Biochemist: The site on 5'-3'-deoxyribonucleotidase mixes acidic side chains with exposed hydrophobic ones, across helices and a loop. How does a nanobody cover the greasy parts without stranding those charges away from water?

The target sequence is MRILIDMDGVIADFDREFLQRWRKRHPDKFYVPLEERNTFYVKEQYPDELKPLVTEILLEPGFFRDMVPVPGAVDALIEMDARGFEVFICSSPLSAYKNSTLEKYEWVEKTLGFPWTKRVILTKDKTIVTGDFLIDDKPAITGVVKSPTWEHILYDRLYNRGTEKRRIAWDNWEEIFRNSSSIIKR

The starting nanobody is EVQLVESGGGVVQPGGSLRLSCAASGFDFGFYGMSWVRQAPGKGPEWVSRIKSSFKTTYYADSVKGRFTISRDNSKNTLYLQMNSLRPEDTALYYCARWNSFPNGFFSSSQGTLVTVSS

Co-folded model of the target and the binder:
């Protein structure tokens, strides 16, 4: 069973990193608290005059490398692998890709170890990647393949509620996959 | 750099108790699952127990179930192993490690702490 797992907002805590850098760089400006994040794209919650500054934060060296993991994510990936699931990290780099591509590999190596860097798939179109499941917080995943091989399971976030897709978080992932006969070793 | 320092070992009679500690530094301890591993004289490493980073689910080898309790305090970056009803076969060097699924999942930057159970 192949599980494709998104990076930002699913295993790497994008919103926390953004807000820490925003508050440090712009301590006197408007900001959106973590608990009030309700759009997939962070800049959609910021006034138009601040949007260029949002983009500058995302382009800072270290942004993607320095994120802390989402709570429970590291344990989940390691346990999935130990149960014999084929786990891949399937992530879309920024269009301004120069920092984000390398730093996503660096994050994986730092957080999960070097062997996990062999499990990284960087793509702007996830529909062309084969798998049984895609765990991703983006409300809709579109691309050139209209019926991808994977089921999209939403990683539970405020901005992706109100759909009929199955939902997952790292405190209940074992229940979603409990019927899989995949316990190969411990 | 990642550092793990074990303590709390010693000599104890059968049926006795010890509490081991593992002080962690150099990584975000609260995001990583942790394990205790032991190595008896002349034997290879044996997994003893593990604990998840969040949600605090615990797992035990059959040889120690009901006698050992793993715990952690993320505010102190410390892992614990409470060992009760100790037996001579529990004699080993005990060390902590970050749990992972790859062949070198038993990582420790220290020499461990020696537990000797003898009359």
């Amino acid at each position: 069973m192949r599980i494709l797992i998104d990076m930002d907002g699913v295993i790497a805590d994008f919103d926390r990193e953004f807000l820490q850098r925003w508050r440090k760089r712009h301590p006197d400006k408007f900001y959106v608290p973590l608990e009030e994040r309700n759009t997939f794209y962070v800049k959609e919650q910021y006034p138009d005059e601040l949007k260029p500054l949002v983009t500058e934060i995302l382009l800072e060296p270290g942004f993607f490398r320095d994120m802390v993991p989402v709570p429970g994510a590291v344990d989940a990936l390691i346990e999935m692998d130990a149960r014999g699931f084929e786990v891949f990290i399937c992530s879309s780099p920024l269009s301004a890709y120069k920092n984000s591509t390398l730093e996503k590999y660096e994050w994986v190596e730092k957080t999960l170890g070097f062997p996990w860097t062999k499990r990284v798939i960087l793509t702007k179109d996830k529909t062309i990647v084969t798998g049984d499941f895609l765990i991703d917080d983006k409300p809709a995943i579109t691309g050139v393949v209209k019926s991808p091989t994977w089921e999209h399971i939403l990683y539970d976030r405020l901005y992706n509620r109100g759909t009929e897709k199955r939902r997952i978080a790292w405190d209940n992932w074992e229940e979603i996959f409990r019927n899989s006969s995949s316990i190969i070793k411990r | 750099e990642v550092q793990l320092v074990e303590s709390g070992g010693g000599v104890v009679q059968p049926g006795g108790s010890l509490r081991l500690s593992c002080a962690a530094s150099g990584f975000d301890f609260g995001f990583y699952g942790m394990s205790w591993v032991r190595q008896a004289p002349g034997k290879g490493p044996e997994w003893v127990s593990r604990i998840k980073s969040s949600f605090k689910t615990t797992y035990y080898a059959d040889s120690v179930k009901g006698r050992f309790t793993i715990s952690r305090d993320n505010s102190k970056n410390t892992l614990y192993l409470q060992m009760n009803s100790l037996r001579p076969e529990d004699t080993a060097l005990y060390y902590c490690a970050r749990w992972n699924s790859f062949p070198n999942g038993f990582f420790s930057s220290s020499q461990g702490t020696l537990v000797t159970v003898s009359s």

Structural biologist: We can compare variants, each against the baseline, meaning the best design so far. All structures and binding effects here come from computation, and none is measured at the bench. Residues are numbered sequentially along each chain, not by an antibody scheme, and every substitution is in the nanobody.

Biochemist: What does Y59A do, just after CDR2?

Structural biologist: Predicted binding is about the same, so the baseline stays. The tyrosine only grazes the target's E174, and alanine makes no lasting contact. The ring seems to contribute little.

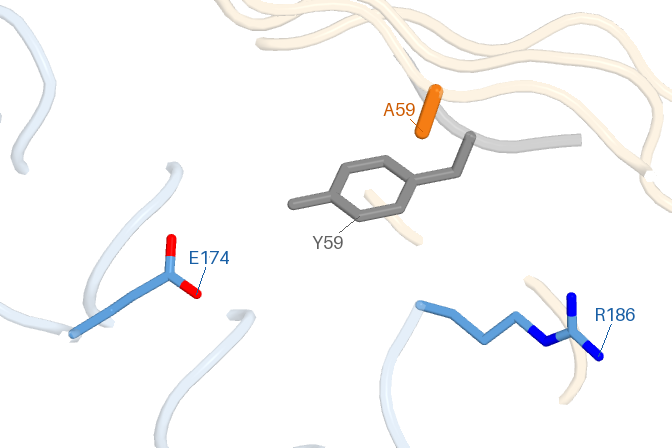
Y59A is shown with the old side chain in gray, the new one in orange, and target residues E174 and R186 in blue. Each close-up shows one of several predicted models, with close polar atoms joined by dashes; some don't hold up in repeat predictions, and the text doesn't count them.

Biochemist: And K52Y, in CDR2?

Structural biologist: That variant is predicted to bind far worse. The lysine lies against the target's D75 and forms a salt bridge with its E174. With tyrosine, no reliable pose emerges, plausibly because a neutral ring cannot replace a flexible cation between two acids.

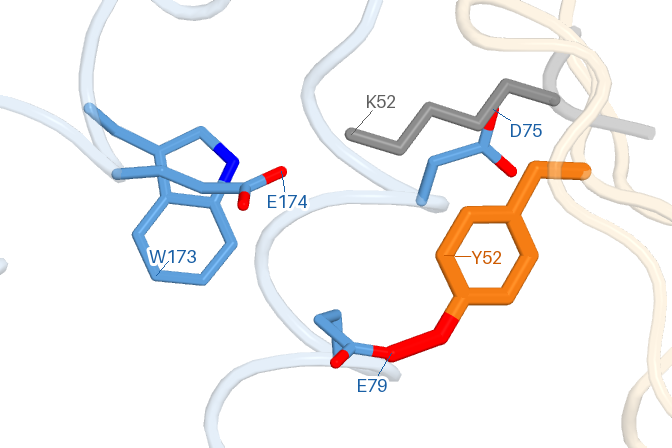
K52Y is shown with target residues D75, E79, W173 and E174.

Biochemist: What about S53R, next door?

Structural biologist: It comes out far behind in the prediction. Serine hydrogen-bonds to the target's D75 through both backbone and side chain, whereas the arginine variant has no convincing placement. The charge suits an acid, but there is probably too little room.

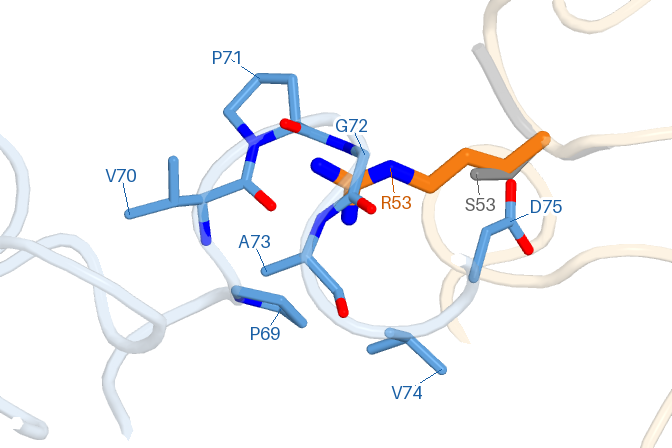
S53R is laid onto the earlier design's pose, beside target residues P69 through D75.

Biochemist: In CDR3, how does S101G fare?

Structural biologist: It is predicted to bind better and becomes the baseline. Serine's hydrogen bond to the target's D81 disappears, and glycine just brushes I78 and A82 on that helix. Those contacts don't explain the gain, though glycine may let the loop settle more comfortably.

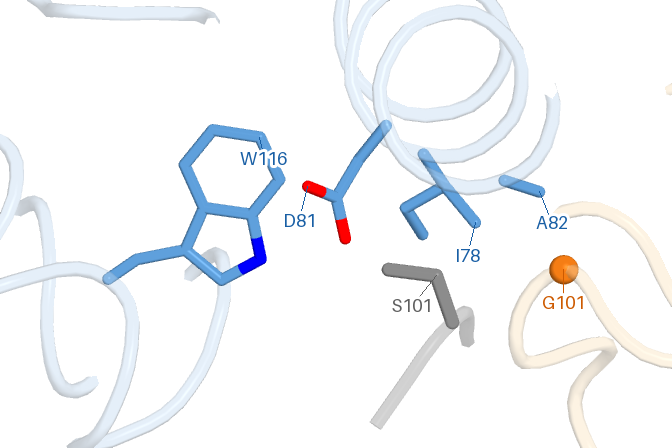
S101G is shown with target residues I78, D81, A82 and W116.

Biochemist: What happens with G33Y, in CDR1?

Structural biologist: Predicted binding is far weaker. The glycine backbone hydrogen-bonds to the target's D75, and with tyrosine the complex cannot be modelled confidently. A backbone that approaches so closely likely leaves no space for a ring.

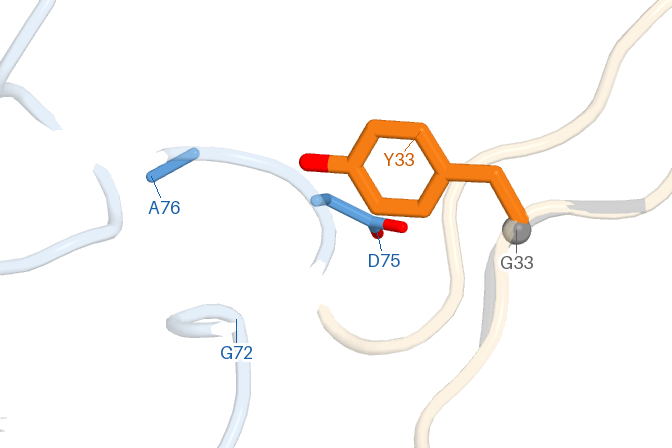
G33Y is laid onto the earlier design's pose, near target residues G72, D75 and A76.

Biochemist: And its neighbor, Y32H?

Structural biologist: The predicted effect is negative. Tyrosine rests on the target's V74 and T111 and hydrogen-bonds to the T111 backbone. Histidine keeps that bond and the V74 contact but loses the packing against T111. Elsewhere, the nanobody's W99 and F102 gain contacts with the target's D75 and A82, respectively, while its R50 loses a salt bridge to the target's E79. The smaller ring may seat the whole interface differently.

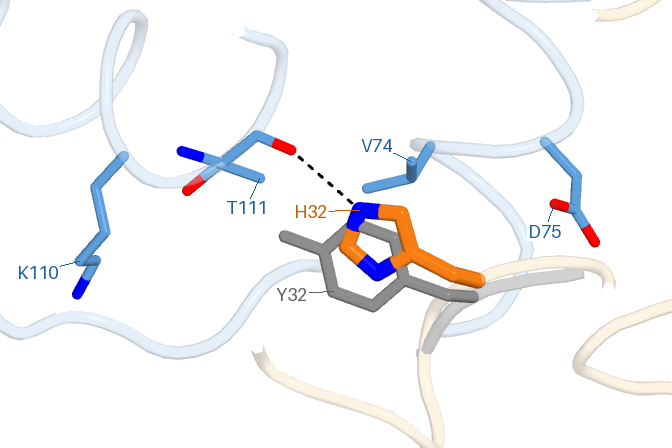
Y32H is shown with target residues V74, D75, K110 and T111.

Biochemist: What does D28L do, earlier in CDR1?

Structural biologist: It comes out ahead in the prediction and joins S101G in the baseline. Aspartate hardly reaches the target's V68, while leucine packs against it. A nonpolar side chain presumably covers that valine without the cost of stripping water from a charge.

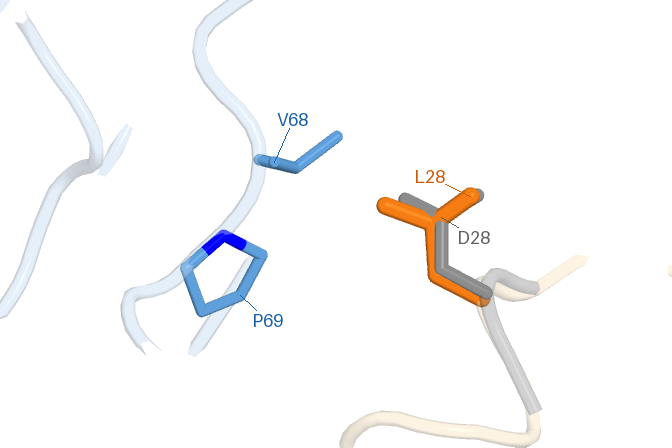
D28L is shown with target residues V68 and P69.

Biochemist: How about F102K, in CDR3?

Structural biologist: The predicted effect is neutral, and the baseline keeps phenylalanine. The ring only skims the target's R186, and lysine finds no steady partner, which suggests a peripheral position.

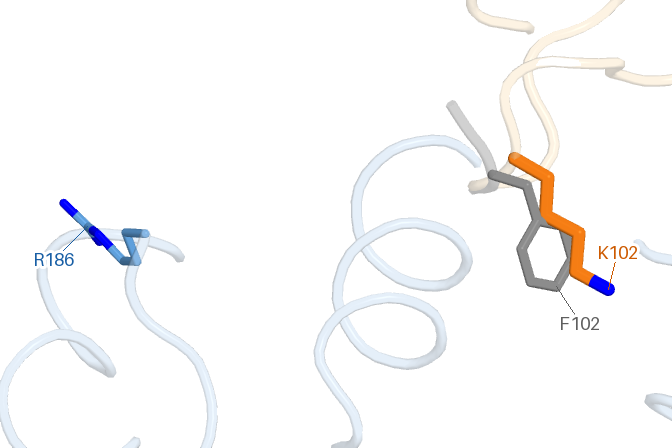
F102K is shown with target residue R186.

Biochemist: And F55G, in CDR2?

Structural biologist: That substitution is computed to be favorable and is carried forward. Phenylalanine lies against the target's W170 and D171, whereas glycine has no persistent contact. The nanobody's W99 also loses its packing on the target's I78 and E79. Lost contacts cannot explain an improvement, but perhaps glycine eases the CDR2 turn.

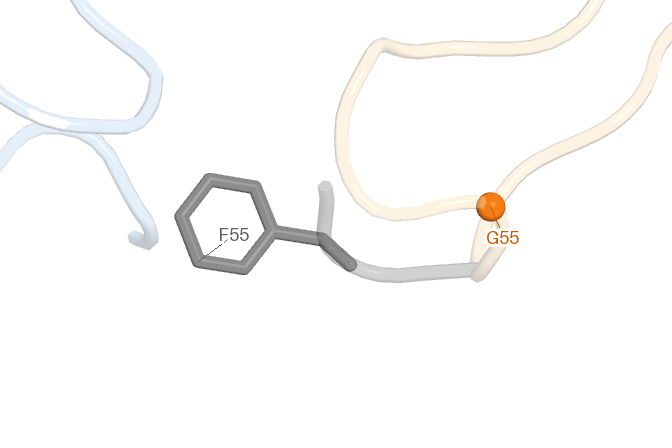
F55G is shown with the old binder laid onto the new pose and no target residue close enough to draw.

Biochemist: What comes of N100P, in CDR3?

Structural biologist: It is predicted to bind worse. In this baseline, asparagine only grazes the target's I78, and proline packs against it. The pose shifts, bringing the nanobody's W47 onto the target's R186 and its W99 onto I78, while its K52 gains a salt bridge with the target's E79. Proline's rigid backbone may cost more than these contacts repay.

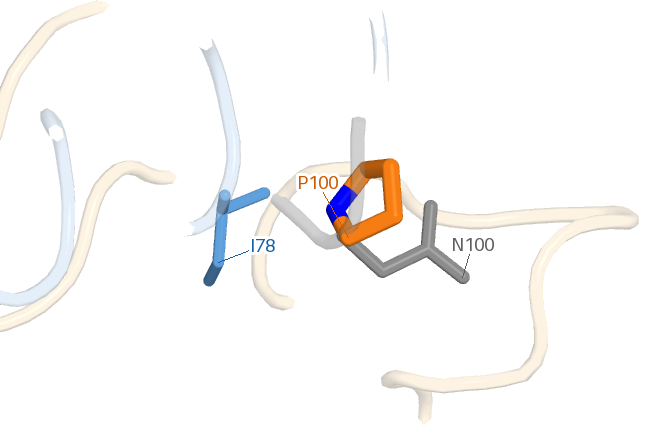
N100P is shown with target residue I78.

Biochemist: Back in CDR2, what about S53G?

Structural biologist: Predicted binding is weaker. Glycine preserves the backbone hydrogen bond to the target's D75 but has no hydroxyl to make the side-chain bond. That suggests serine offers more than small size.

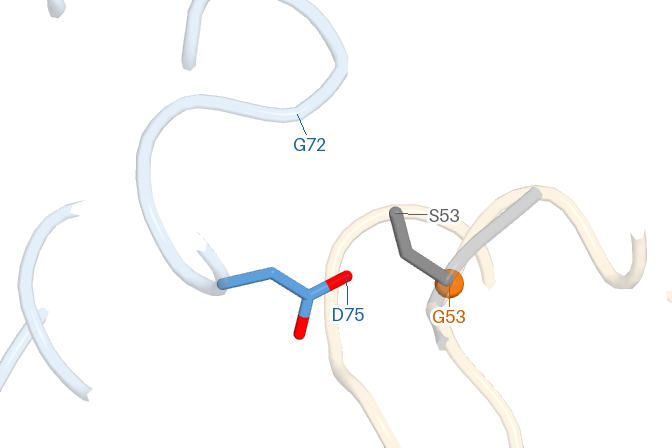
S53G is shown with target residues G72 and D75.

Biochemist: How does G101R compare with the baseline?

Structural biologist: It comes out behind in the prediction. Where glycine lightly touches the target's I78 and A82, arginine packs against A82, and the nanobody's W99 regains the target's I78 and E79. Since glycine outranks both serine and arginine, backbone freedom may matter more here than contact.

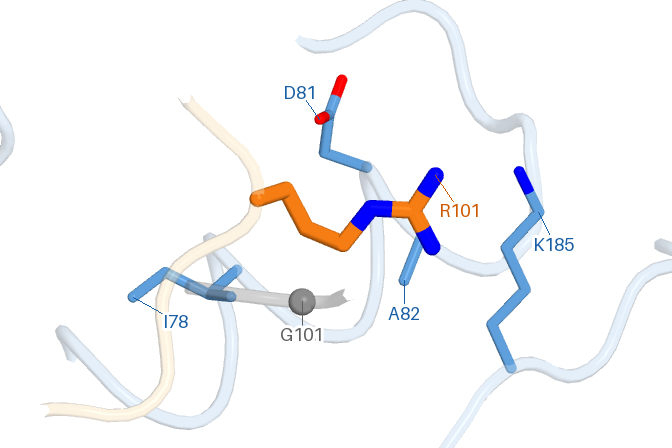
G101R is shown with the old binder laid onto the new pose, near target residues I78, D81, A82 and K185.

Biochemist: And N100F, beside it?

Structural biologist: This is computed to be unfavorable. Phenylalanine turns asparagine's glancing contact with the target's I78 into real packing, so the contacts don't account for the result. As with proline, covering that isoleucine from here brings no predicted benefit.

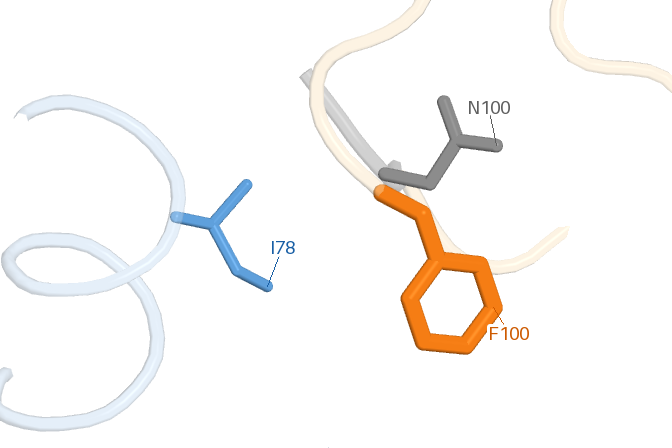
N100F is shown with target residue I78.

Biochemist: What does S53R do on the present baseline?

Structural biologist: Again it is predicted to bind far worse. Serine's hydrogen bonds to the target's D75 give way to a complex with no dependable pose. The intervening substitutions apparently do nothing to accommodate arginine.

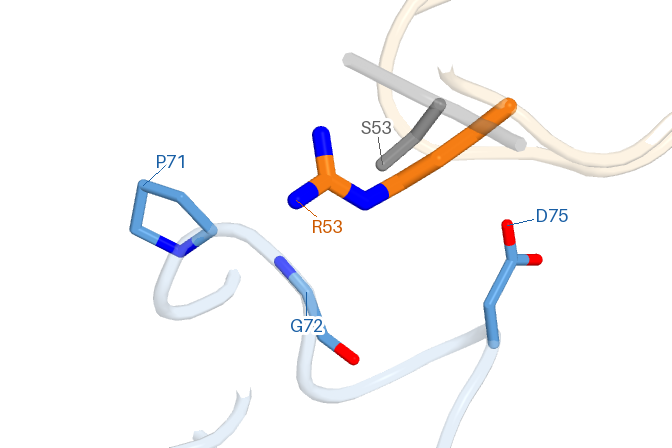
S53R is shown with target residues P71, G72 and D75.

Biochemist: In CDR1, what about Y32L?

Structural biologist: The predicted effect is strongly negative. Leucine merely brushes the target's V74, D75 and I78, losing tyrosine's packing and its bond to the target's T111 backbone. The nanobody's L28 slides from V68 to P69 on the target loop, its F31 loses P71 there, and its R50 loses the salt bridge to the target's E79, although its W99 gains packing on D75 and E79. Histidine's milder penalty suggests that an aromatic hydrogen-bond donor helps hold CDR1 in place.

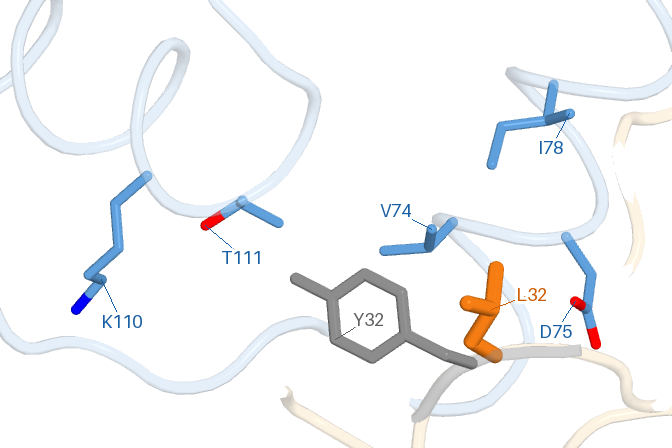
Y32L is shown with target residues V74, D75, I78, K110 and T111.

Biochemist: And R50Y, at the base of CDR2?

Structural biologist: Predicted binding is weaker, so arginine stays. Its salt bridge with the target's E79 is replaced by a faint tyrosine contact with the target's D75. The nanobody's W99 gains packing on the target's I78, which apparently cannot make up for the charge pair.

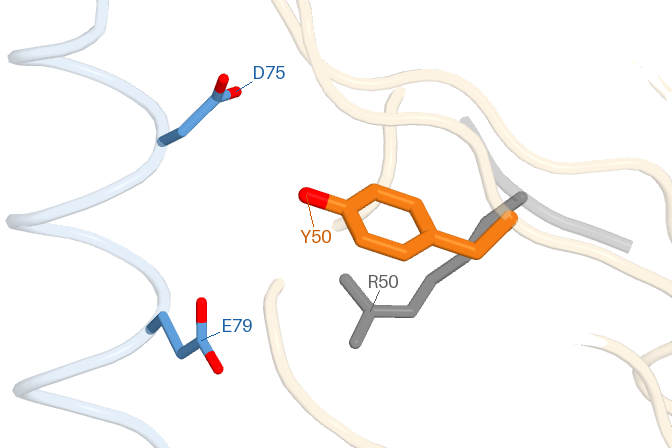
R50Y is shown with target residues D75 and E79.

Biochemist: Which design ranks highest overall?

Structural biologist: The one carrying D28L, F55G and S101G, which has a confidently modelled interface and is predicted to bind far better than the start.

Its sequence is EVQLVESGGGVVQPGGSLRLSCAASGFLFGFYGMSWVRQAPGKGPEWVSRIKSSGKTTYYADSVKGRFTISRDNSKNTLYLQMNSLRPEDTALYYCARWNGFPNGFFSSSQGTLVTVSS

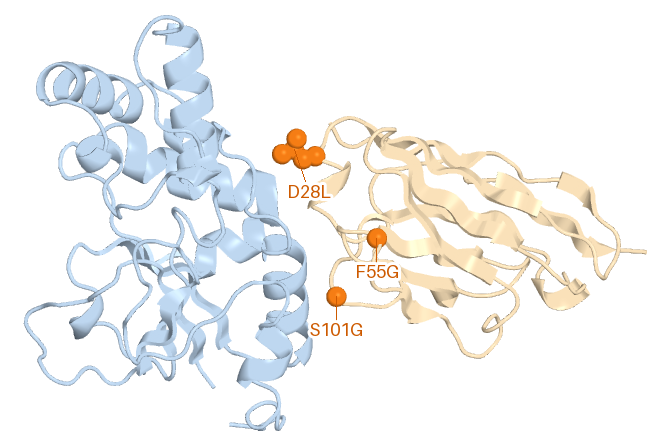
The whole final complex shows the target in pale blue and the binder in pale orange, with orange spheres marking D28L, F55G and S101G.

Biochemist: So what does this target want from a binder?

Structural biologist: The predictions favor nonpolar cover for the target's loop, with the nanobody's L28 on V68 and its F31 across V68, P69 and P71. At binder position 32 they favor tyrosine, which packs against the target's V74 and T111 and bonds to the T111 backbone.

For the acids, they favor well-placed partners. The nanobody's R50 and K52 supply positive charges for the target's E79 and E174, while its small G33 and S53 hydrogen-bond to the target's D75. Glycine is preferred at binder positions 55 and 101, and 59 and 102 tolerate the substitutions tried.

They disfavor bulk at 33 or 53, losing the hydroxyl at 53, trading either cation for tyrosine, and proline or phenylalanine at 100. Extra contact along CDR3 does not by itself make predicted binding stronger.